Scientist: The target is a DUF5615 domain-containing protein from Actinomycetota: MRFLLDECISARLVALLADAGHDVAHVSERGLGGHVDEEVLDAARAEERVLVSADTDFGELLARQGAALPSLVLFRQGNRGPEHHAATLLGNLEYIAEDLDAGAIVVFTNDNIRIRSLPVGN

The starting design is an 86-residue minibinder: QPEREIPMPPLSKDTARRGAKFVVGPADPDARVVVEIRGDGKIWYIQITLKDGRVIRFTVRAVGRSSDELLDAIIQEARREYAALQ

Here is the predicted structure of the unmutated complex.
């Protein structure tokens, strides 16, 4: 799968997901560090990448845009490191991969996986 | 718009193995991780064999922990044990 990691996500996650066979970029590799959320979303959409972040503002922005893409993965598990993020994402891909391919917001919490199809309704 | 919420699946041995492997993997990509579950699911044993033959062994108790908390406990203990070898 193709991913773009937002600034709040450790760049160490690039190598961890790449070792599992994914195509992964970090916003720092795109000169997007410190850029506004709309520009990061536009880059993910243009490169056909799932955006990975911990910032709920991306979900709100997708909803306001009525956008069908990019898909978004949100880590909301508290303060976890890149090893935990990689293991969580890779360990649960079988449950969410079709949703992410179709256009979805997937949120990992401590207890649940929340999946919402894009575009977000009303 | 369909929205669904599923419980975080029970932590698998494979996910736990990956989490522990990721701790040592950058420095020791050939390290081998074995995960065994005992005590009717209550006790998780992790063994990490480093390239140089040194072995990290520890247990983590699953009682009172969510899948997310159990994974974090395994990763944090692997970090602590690996750091102690350096």
């Amino acid at each position: 799968m193709r991913f773009l990691l937002d600034e709040c996500i450790s760049a160490r996650l690039v190598a961890l997901l790449a070792d599992a066979g994914h195509d992964v970029a970090h916003v720092s590799e795109r000169g997007l560090g410190g850029h506004v959320d709309e520009e990061v979303l536009d880059a993910a959409r243009a490169e056909e990448r799932v955006l990975v972040s911990a910032d709920t503002d991306f979900g709100e922005l997708l909803a306001r845009q009525g956008a069908a893409l990019p898909s978004l993965v949100l880590f909301r598990q508290g303060n976890r490191g890149p090893e935990h993020h990689a293991a969580t994402l890779l360990g649960n891909l079988e449950y969410i991969a079709e949703d992410l391919d179709a256009g979805a917001i997937v949120v990992f919490t401590n207890d649940n996986i929340r999946i919402r199809s894009l575009p977000v309704g009303n | 718009q369909p929205e669904r919420e599923i419980p975080m699946p029970p932590l698998s041995k494979d996910t736990a193995r990956r989490g522990a492997k990721f701790v040592v993997g950058p420095a020791d990509p050939d390290a081998r991780v074995v995960v065994e579950i005992r005590g009717d699911g209550k006790i998780w044993y992790i063994q990490i064999t480093l390239k140089d033959g040194r072995v990290i062994r520890f247990t983590v108790r699953a009682v009172g922990r969510s899948s997310d908390e159990l994974l974090d406990a395994i990763i944090q203990e692997a970090r602590r044990e690996y750091a102690a070898l350096q």

How does it sit?

Colleague: The structures and binding effects here all come from computation, with no measurement behind them. The binder's first strand pairs with the target's strand around Ile113 and Ile115. Its two helices lie against the target helix bearing Glu83, His84 and Ala87.

Scientist: In the binder, Glu3 forms a salt bridge with target Arg116, while Leu71 and Ile75 flank target His84. How would p.Glu3Phe, p.Leu71Ser and p.Ile75Tyr change the interaction?

Colleague: They would weaken it greatly, by prediction. Phe3 spreads over the target's Ile105, Val107 and Arg114 to Arg116, and Tyr75 meets His84 and Ala87. Ser71 hydrogen-bonds to His84 but gives up leucine's nonpolar packing, which may outweigh those gains.

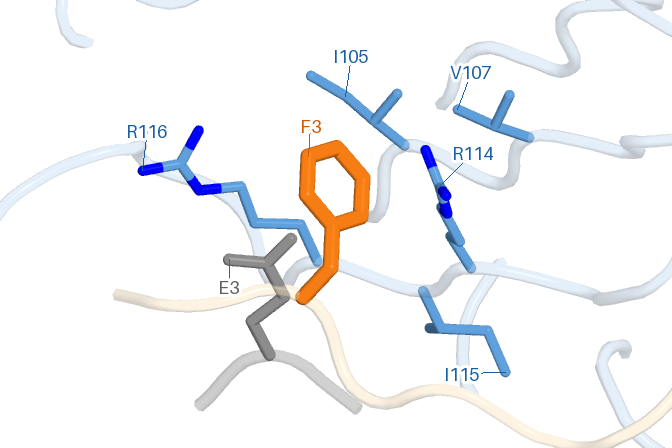
Here p.Glu3Phe is shown with target Ile105, Val107 and Arg114 to Arg116, with the old side chain gray, the new orange and the target blue. Each close-up shows one of several predicted models, with close polar atoms joined by dashes; a bond that most other predictions lack is treated as absent in the text.

Scientist: Gly19 grazes target Glu83 and Ala87, and Asp72 touches His84 and pairs with Arg80. What is the expected outcome of p.Gly19Ala with p.Asp72Asn?

Colleague: Probably improved binding, and this becomes the current lead. Ala19 only brushes Ala87, and Asn72 rests on Arg80 without a salt bridge, so the contacts don't explain the gain. Alanine may steady the binder's first helix.

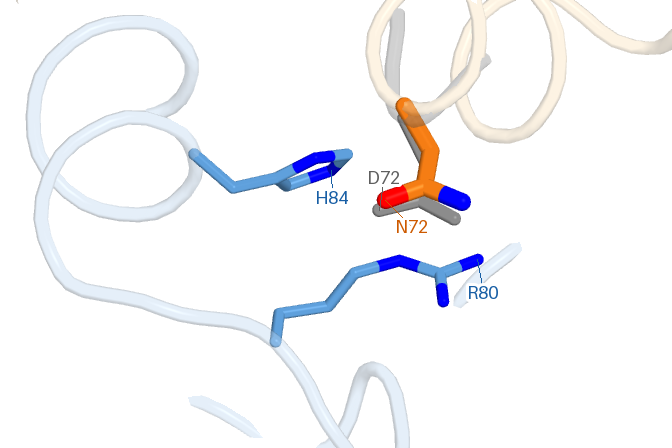
The mutation p.Asp72Asn is shown with target Arg80 and His84.

Scientist: In that lead, Glu5 pairs with target Arg114, Met8 lies along Asp111 to Ile113, and Ile75 touches Glu83 and His84. Would switching to p.Glu5Lys, p.Met8Ile and p.Ile75Leu improve our hit?

Colleague: No, the prediction is a setback. Leu75 keeps the same partners, but Lys5 puts a positive charge beside Arg114 and Ile8 loses Ile113. Either could contribute.

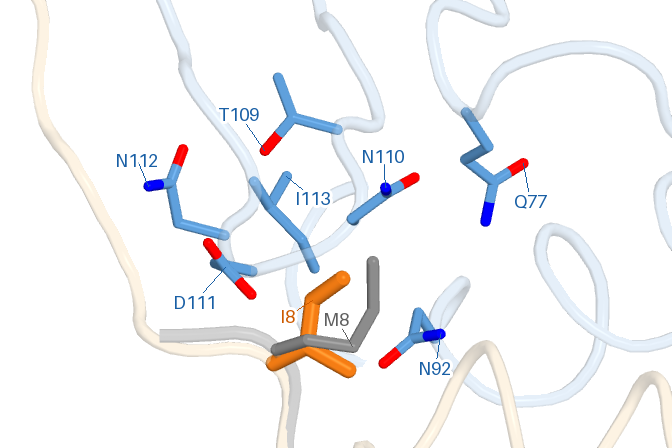
The mutation p.Met8Ile is shown near target Asp111, Asn112 and Ile113.

Scientist: Next to Met8, Pro9 rests on target Tyr95. Can I order p.Met8Gln with p.Pro9Arg without worrying about losing binding?

Colleague: No, predicted binding drops sharply. That is despite new hydrogen bonds from Gln8 to the target's Thr109 backbone, and from Arg9 to Asn92 and Tyr95. Perhaps these cannot repay the loss of methionine's nonpolar surface and proline's rigidity.

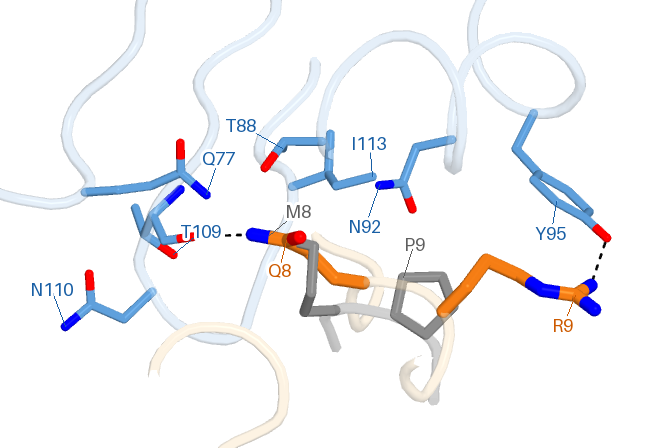
The mutations p.Met8Gln and p.Pro9Arg are shown near target Asn92, Tyr95, Thr109 and Ile113.

Scientist: Pro2 contacts target Ser117, and binder Arg79 pairs with target Glu83 close to Arg12. Does the p.Pro2Val, p.Arg79Tyr variant lose or gain affinity?

Colleague: Neither, in the model. Val2 keeps the backbone bond to Ser117, and Tyr79 hydrogen-bonds to both Arg12 and Glu83. Losing an attraction and a repulsion together may even out.

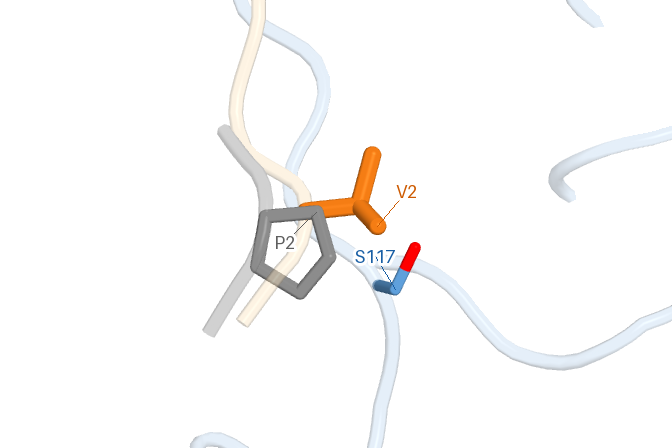
The mutation p.Pro2Val is shown with target Ser117.

Scientist: Val23 skims target Glu83. Asp68 hydrogen-bonds to target Gln77, His84 and Asn110 and pairs with Arg80. Does combining p.Met8Leu, p.Val23Lys and p.Asp68Ala improve binding?

Colleague: No, it makes predicted binding worse. Leu8 adds target Phe108, but Ala68 cannot make side-chain hydrogen bonds. Lys23 pairs with Glu83 near the like-charged Arg12, while binder Arg79 loses its own bridge to Glu83. The lost polar contacts are a plausible cost.

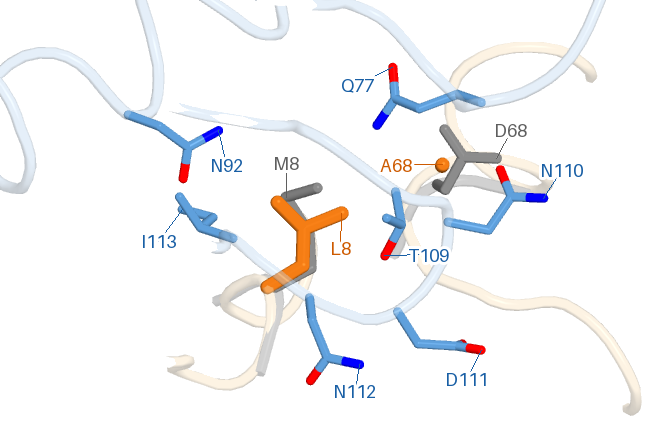
The mutations p.Met8Leu and p.Asp68Ala are shown near target Gln77 and Asn110 to Ile113.

Scientist: Glu3 now just leans on target Arg116, and Arg4 pairs with Asp99 and packs against Ile115. How would p.Glu3Gln, p.Arg4Gln and p.Asp68Ser change the interaction?

Colleague: They likely wouldn't change it. Gln3 stays on Arg116, Gln4 keeps the backbone bond to Ile115, and Ser68 preserves the hydrogen bonds to Gln77, His84 and Asn110. The bridges to Asp99 and Arg80 both go, suggesting neither is essential.

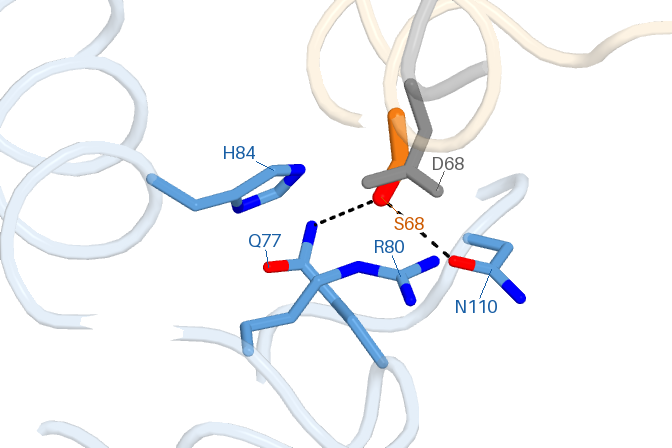
The mutation p.Asp68Ser is shown with target Gln77, Arg80, His84 and Asn110.

Scientist: Glu5 touches target Asn112 as well as Arg114, and Arg18 lies on Leu90. What should we expect from p.Glu5Ser with p.Arg18Ser?

Colleague: Probably unchanged binding. Ser5 makes only glancing contact and Ser18 has no stable partner, so both original side chains seem dispensable.

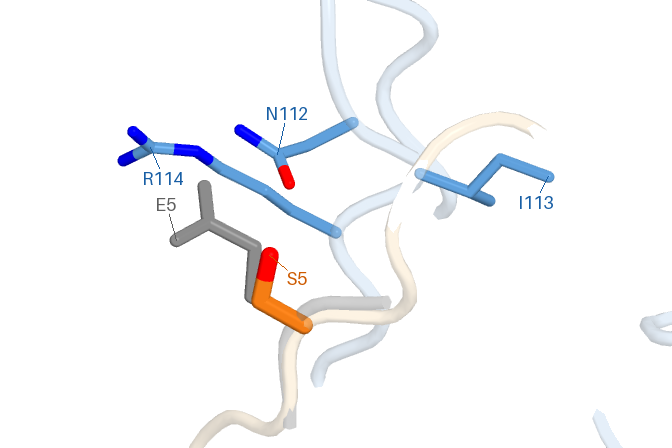
The mutation p.Glu5Ser is shown with target Asn112, Ile113 and Arg114.

Scientist: Ile6 packs against target Ile113, and Phe22 covers Leu16, Glu83, Ala86, Ala87 and Leu90. Would p.Glu5Asp, p.Ile6Leu and p.Phe22Leu improve on the current lead?

Colleague: No, a predicted setback. Asp5 trades the Arg114 bridge for a hydrogen bond to Asn112. Leu6 keeps its backbone bond to Ile113 but not the packing, and Leu22 no longer reaches Ala87 or Leu90. Reduced nonpolar coverage is the likely reason.

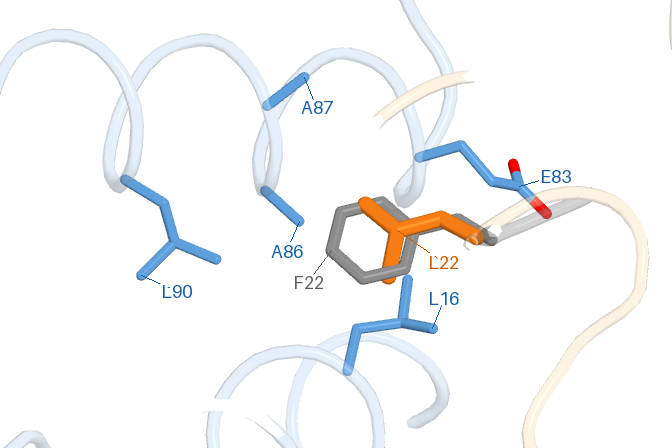
The mutation p.Phe22Leu is shown with target Leu16, Glu83, Ala86, Ala87 and Leu90.

Scientist: Ile6 sits on target Ile113, Pro9 on Tyr95, and Ala19 just by Ala87. Can I order p.Ile6Phe, p.Pro9Ala and p.Ala19Gln without losing binding?

Colleague: No, binding likely drops a long way. Phe6 adds target Tyr95 and Ile115, Ala9 stays on Tyr95, and Gln19 presses against Ala87. Yet binder residues 2, 3 and 18 lose contacts, so the added bulk may shift the fit. Proline's rigidity is gone again, too.

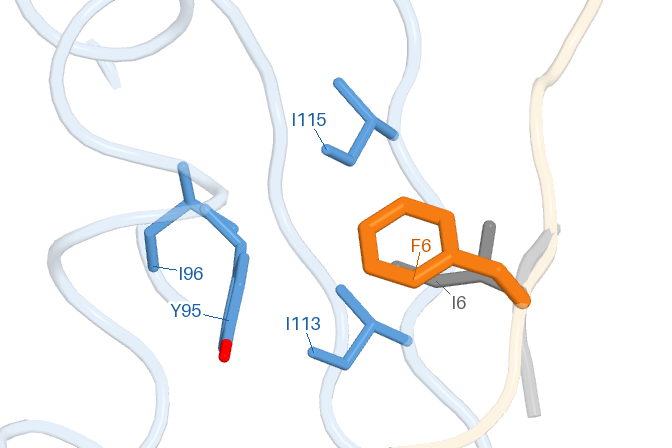
The mutation p.Ile6Phe is shown with target Tyr95, Ile96, Ile113 and Ile115.

Scientist: Thr15, like Ala19, faces target Ala87, and Asp68 holds its polar cluster. Does a variant with p.Thr15Val, p.Ala19Tyr and p.Asp68Tyr lose or gain affinity?

Colleague: It loses a great deal of predicted affinity. Val15 shifts to target Gly91, and Tyr68 lies against His84 with none of the hydrogen bonds. Tyr19 covers Ala86, Ala87 and Leu90 while binder Phe22 loses Glu83 and Ala86, which suggests crowding.

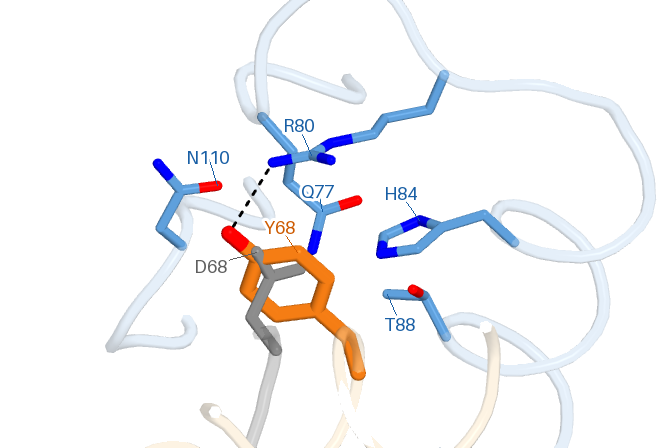
The mutation p.Asp68Tyr is shown near target Gln77, Arg80, His84 and Asn110.

Scientist: Glu3, Arg18 and Ala19 meet target Arg116, Leu90 and Ala87 respectively. Does the set p.Glu3Asp, p.Arg18Trp and p.Ala19Val improve binding?

Colleague: No, modelled binding gets worse. Asp3 adds hydrogen bonds to target Ile115 and Ser117, Trp18 stays on Leu90, and Val19 contacts Glu83 and Ala87. But binder Phe22 loses Ala87 and Leu90, perhaps displaced by its larger neighbors.

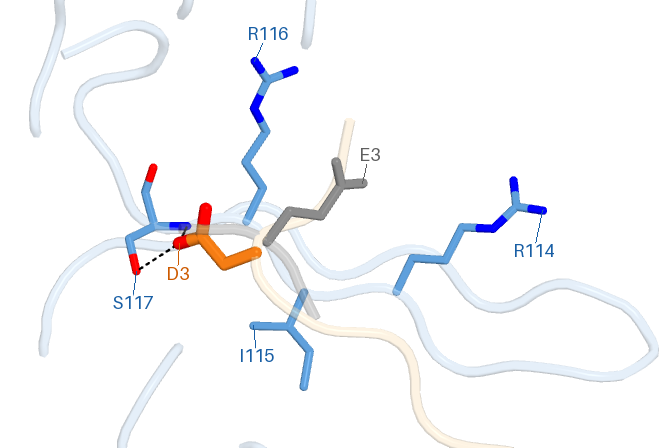
The mutation p.Glu3Asp is shown with target Arg114 to Ser117.

Scientist: Take Arg18 on target Leu90 again, and Asp68 among Gln77, Arg80, His84 and Asn110. How would p.Arg18Leu with p.Asp68Ser change the interaction?

Colleague: The prediction is no real change. Leu18 still touches Leu90, and serine again keeps the hydrogen bonds. Those seem to matter more at position 68 than the charge.

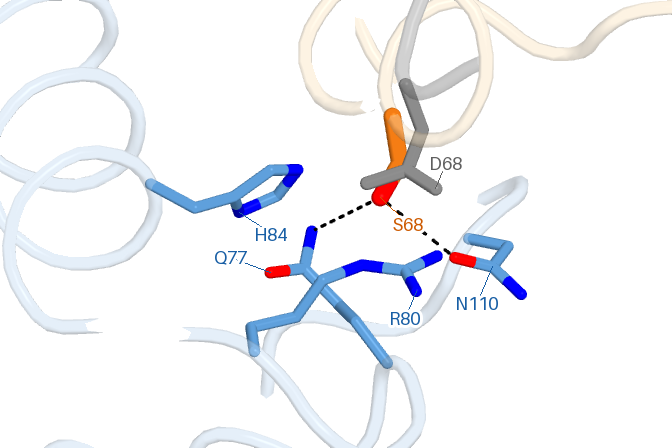
The mutation p.Asp68Ser is shown among target Gln77, Arg80, His84 and Asn110.

Scientist: Glu3 touches only target Arg116, Ile6 only Ile113, and Arg18 only Leu90. What is the expected outcome of p.Glu3Trp, p.Ile6Val and p.Arg18Leu?

Colleague: Probably improved binding, and all three carry forward into the current lead. Trp3 spreads across the target's Ile105, Val107 and Arg114 to Arg116. Val6 keeps the strand pairing and touches Tyr95, while Leu18 makes no lasting contact. Covering that partly nonpolar patch is the likeliest gain, though no variant isolates it. Phe3 reached the same patch in the first round, where its companion mutations may have masked a benefit.

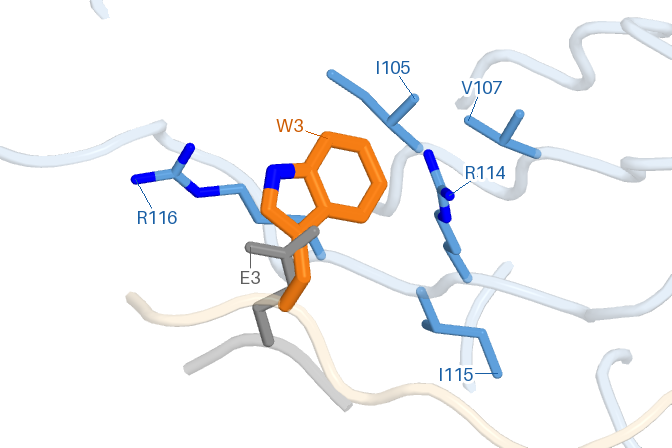
The mutation p.Glu3Trp is shown with target Ile105, Val107 and Arg114 to Arg116.

Scientist: Gln1 now hydrogen-bonds through its backbone to target Arg116 and touches Ser117, and Asp68 keeps its partners. Would p.Gln1Tyr with p.Asp68Trp improve our hit?

Colleague: No, a large setback is predicted. Tyr1 has no settled contact, and Trp68 lies against His84 and Asn110 without the hydrogen bonds. As with tyrosine, a big ring seems ill-suited to that polar site.

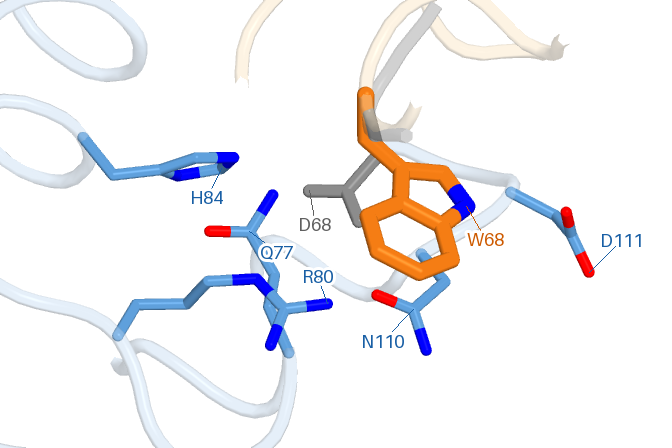
The mutation p.Asp68Trp is shown near target Gln77, Arg80, His84 and Asn110.

Scientist: Thr15 touches target Ala87, Ile75 covers Glu83 and His84, and binder Arg79 pairs with Glu83. Can I safely order p.Thr15Met, p.Ile75Thr and p.Arg79Asn?

Colleague: No, expected binding falls steeply. Met15 moves to target Gly91, Thr75 loses His84, and Asn79 hardly reaches Glu83. Together they probably loosen the hold on the target helix.

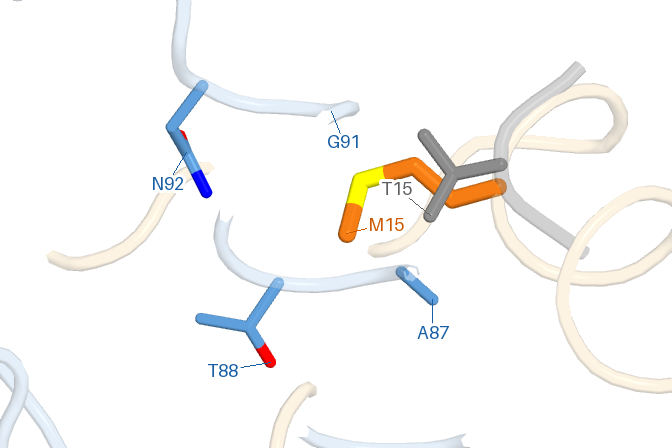
The mutation p.Thr15Met is shown with target Ala87, Thr88, Gly91 and Asn92.

Scientist: Which design comes out best, and what does this target want?

Colleague: The best predicted binder carries p.Glu3Trp, p.Ile6Val, p.Arg18Leu, p.Gly19Ala and p.Asp72Asn: QPWREVPMPPLSKDTARLAAKFVVGPADPDARVVVEIRGDGKIWYIQITLKDGRVIRFTVRAVGRSSDELLNAIIQEARREYAALQ

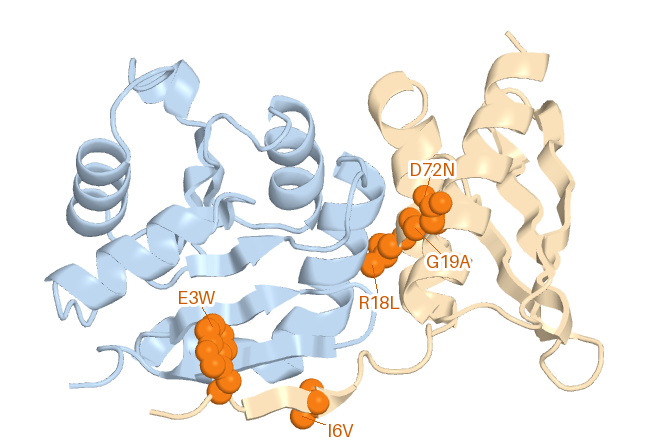
The final complex is shown with the target pale blue, the binder pale orange and the changed side chains as orange spheres.

Colleague: Mutations always came in groups, so preferences at single positions are inferences. Along the target's strand, the predictions favor backbone pairing from binder residues 4, 6 and 8, with tryptophan at 3 over Ile105 and Val107, valine or isoleucine at 6, and Met8 and Pro9 retained.

Against the target's helix, they favor nonpolar packing from Phe22, Leu71 and Ile75, with Thr15 kept and a small alanine at 19. Position 68 suits a short hydrogen-bonding side chain, aspartate or serine, and 79 one long enough to reach target Glu83. The salt bridges from binder residues 4, 5, 68 and 72 look expendable.

They disfavor bulk at 19, rings at 68, small polar replacements at 71 and 75, and possibly a positive charge beside target Arg114. Extra contacts may not pay when they disturb the packing already there.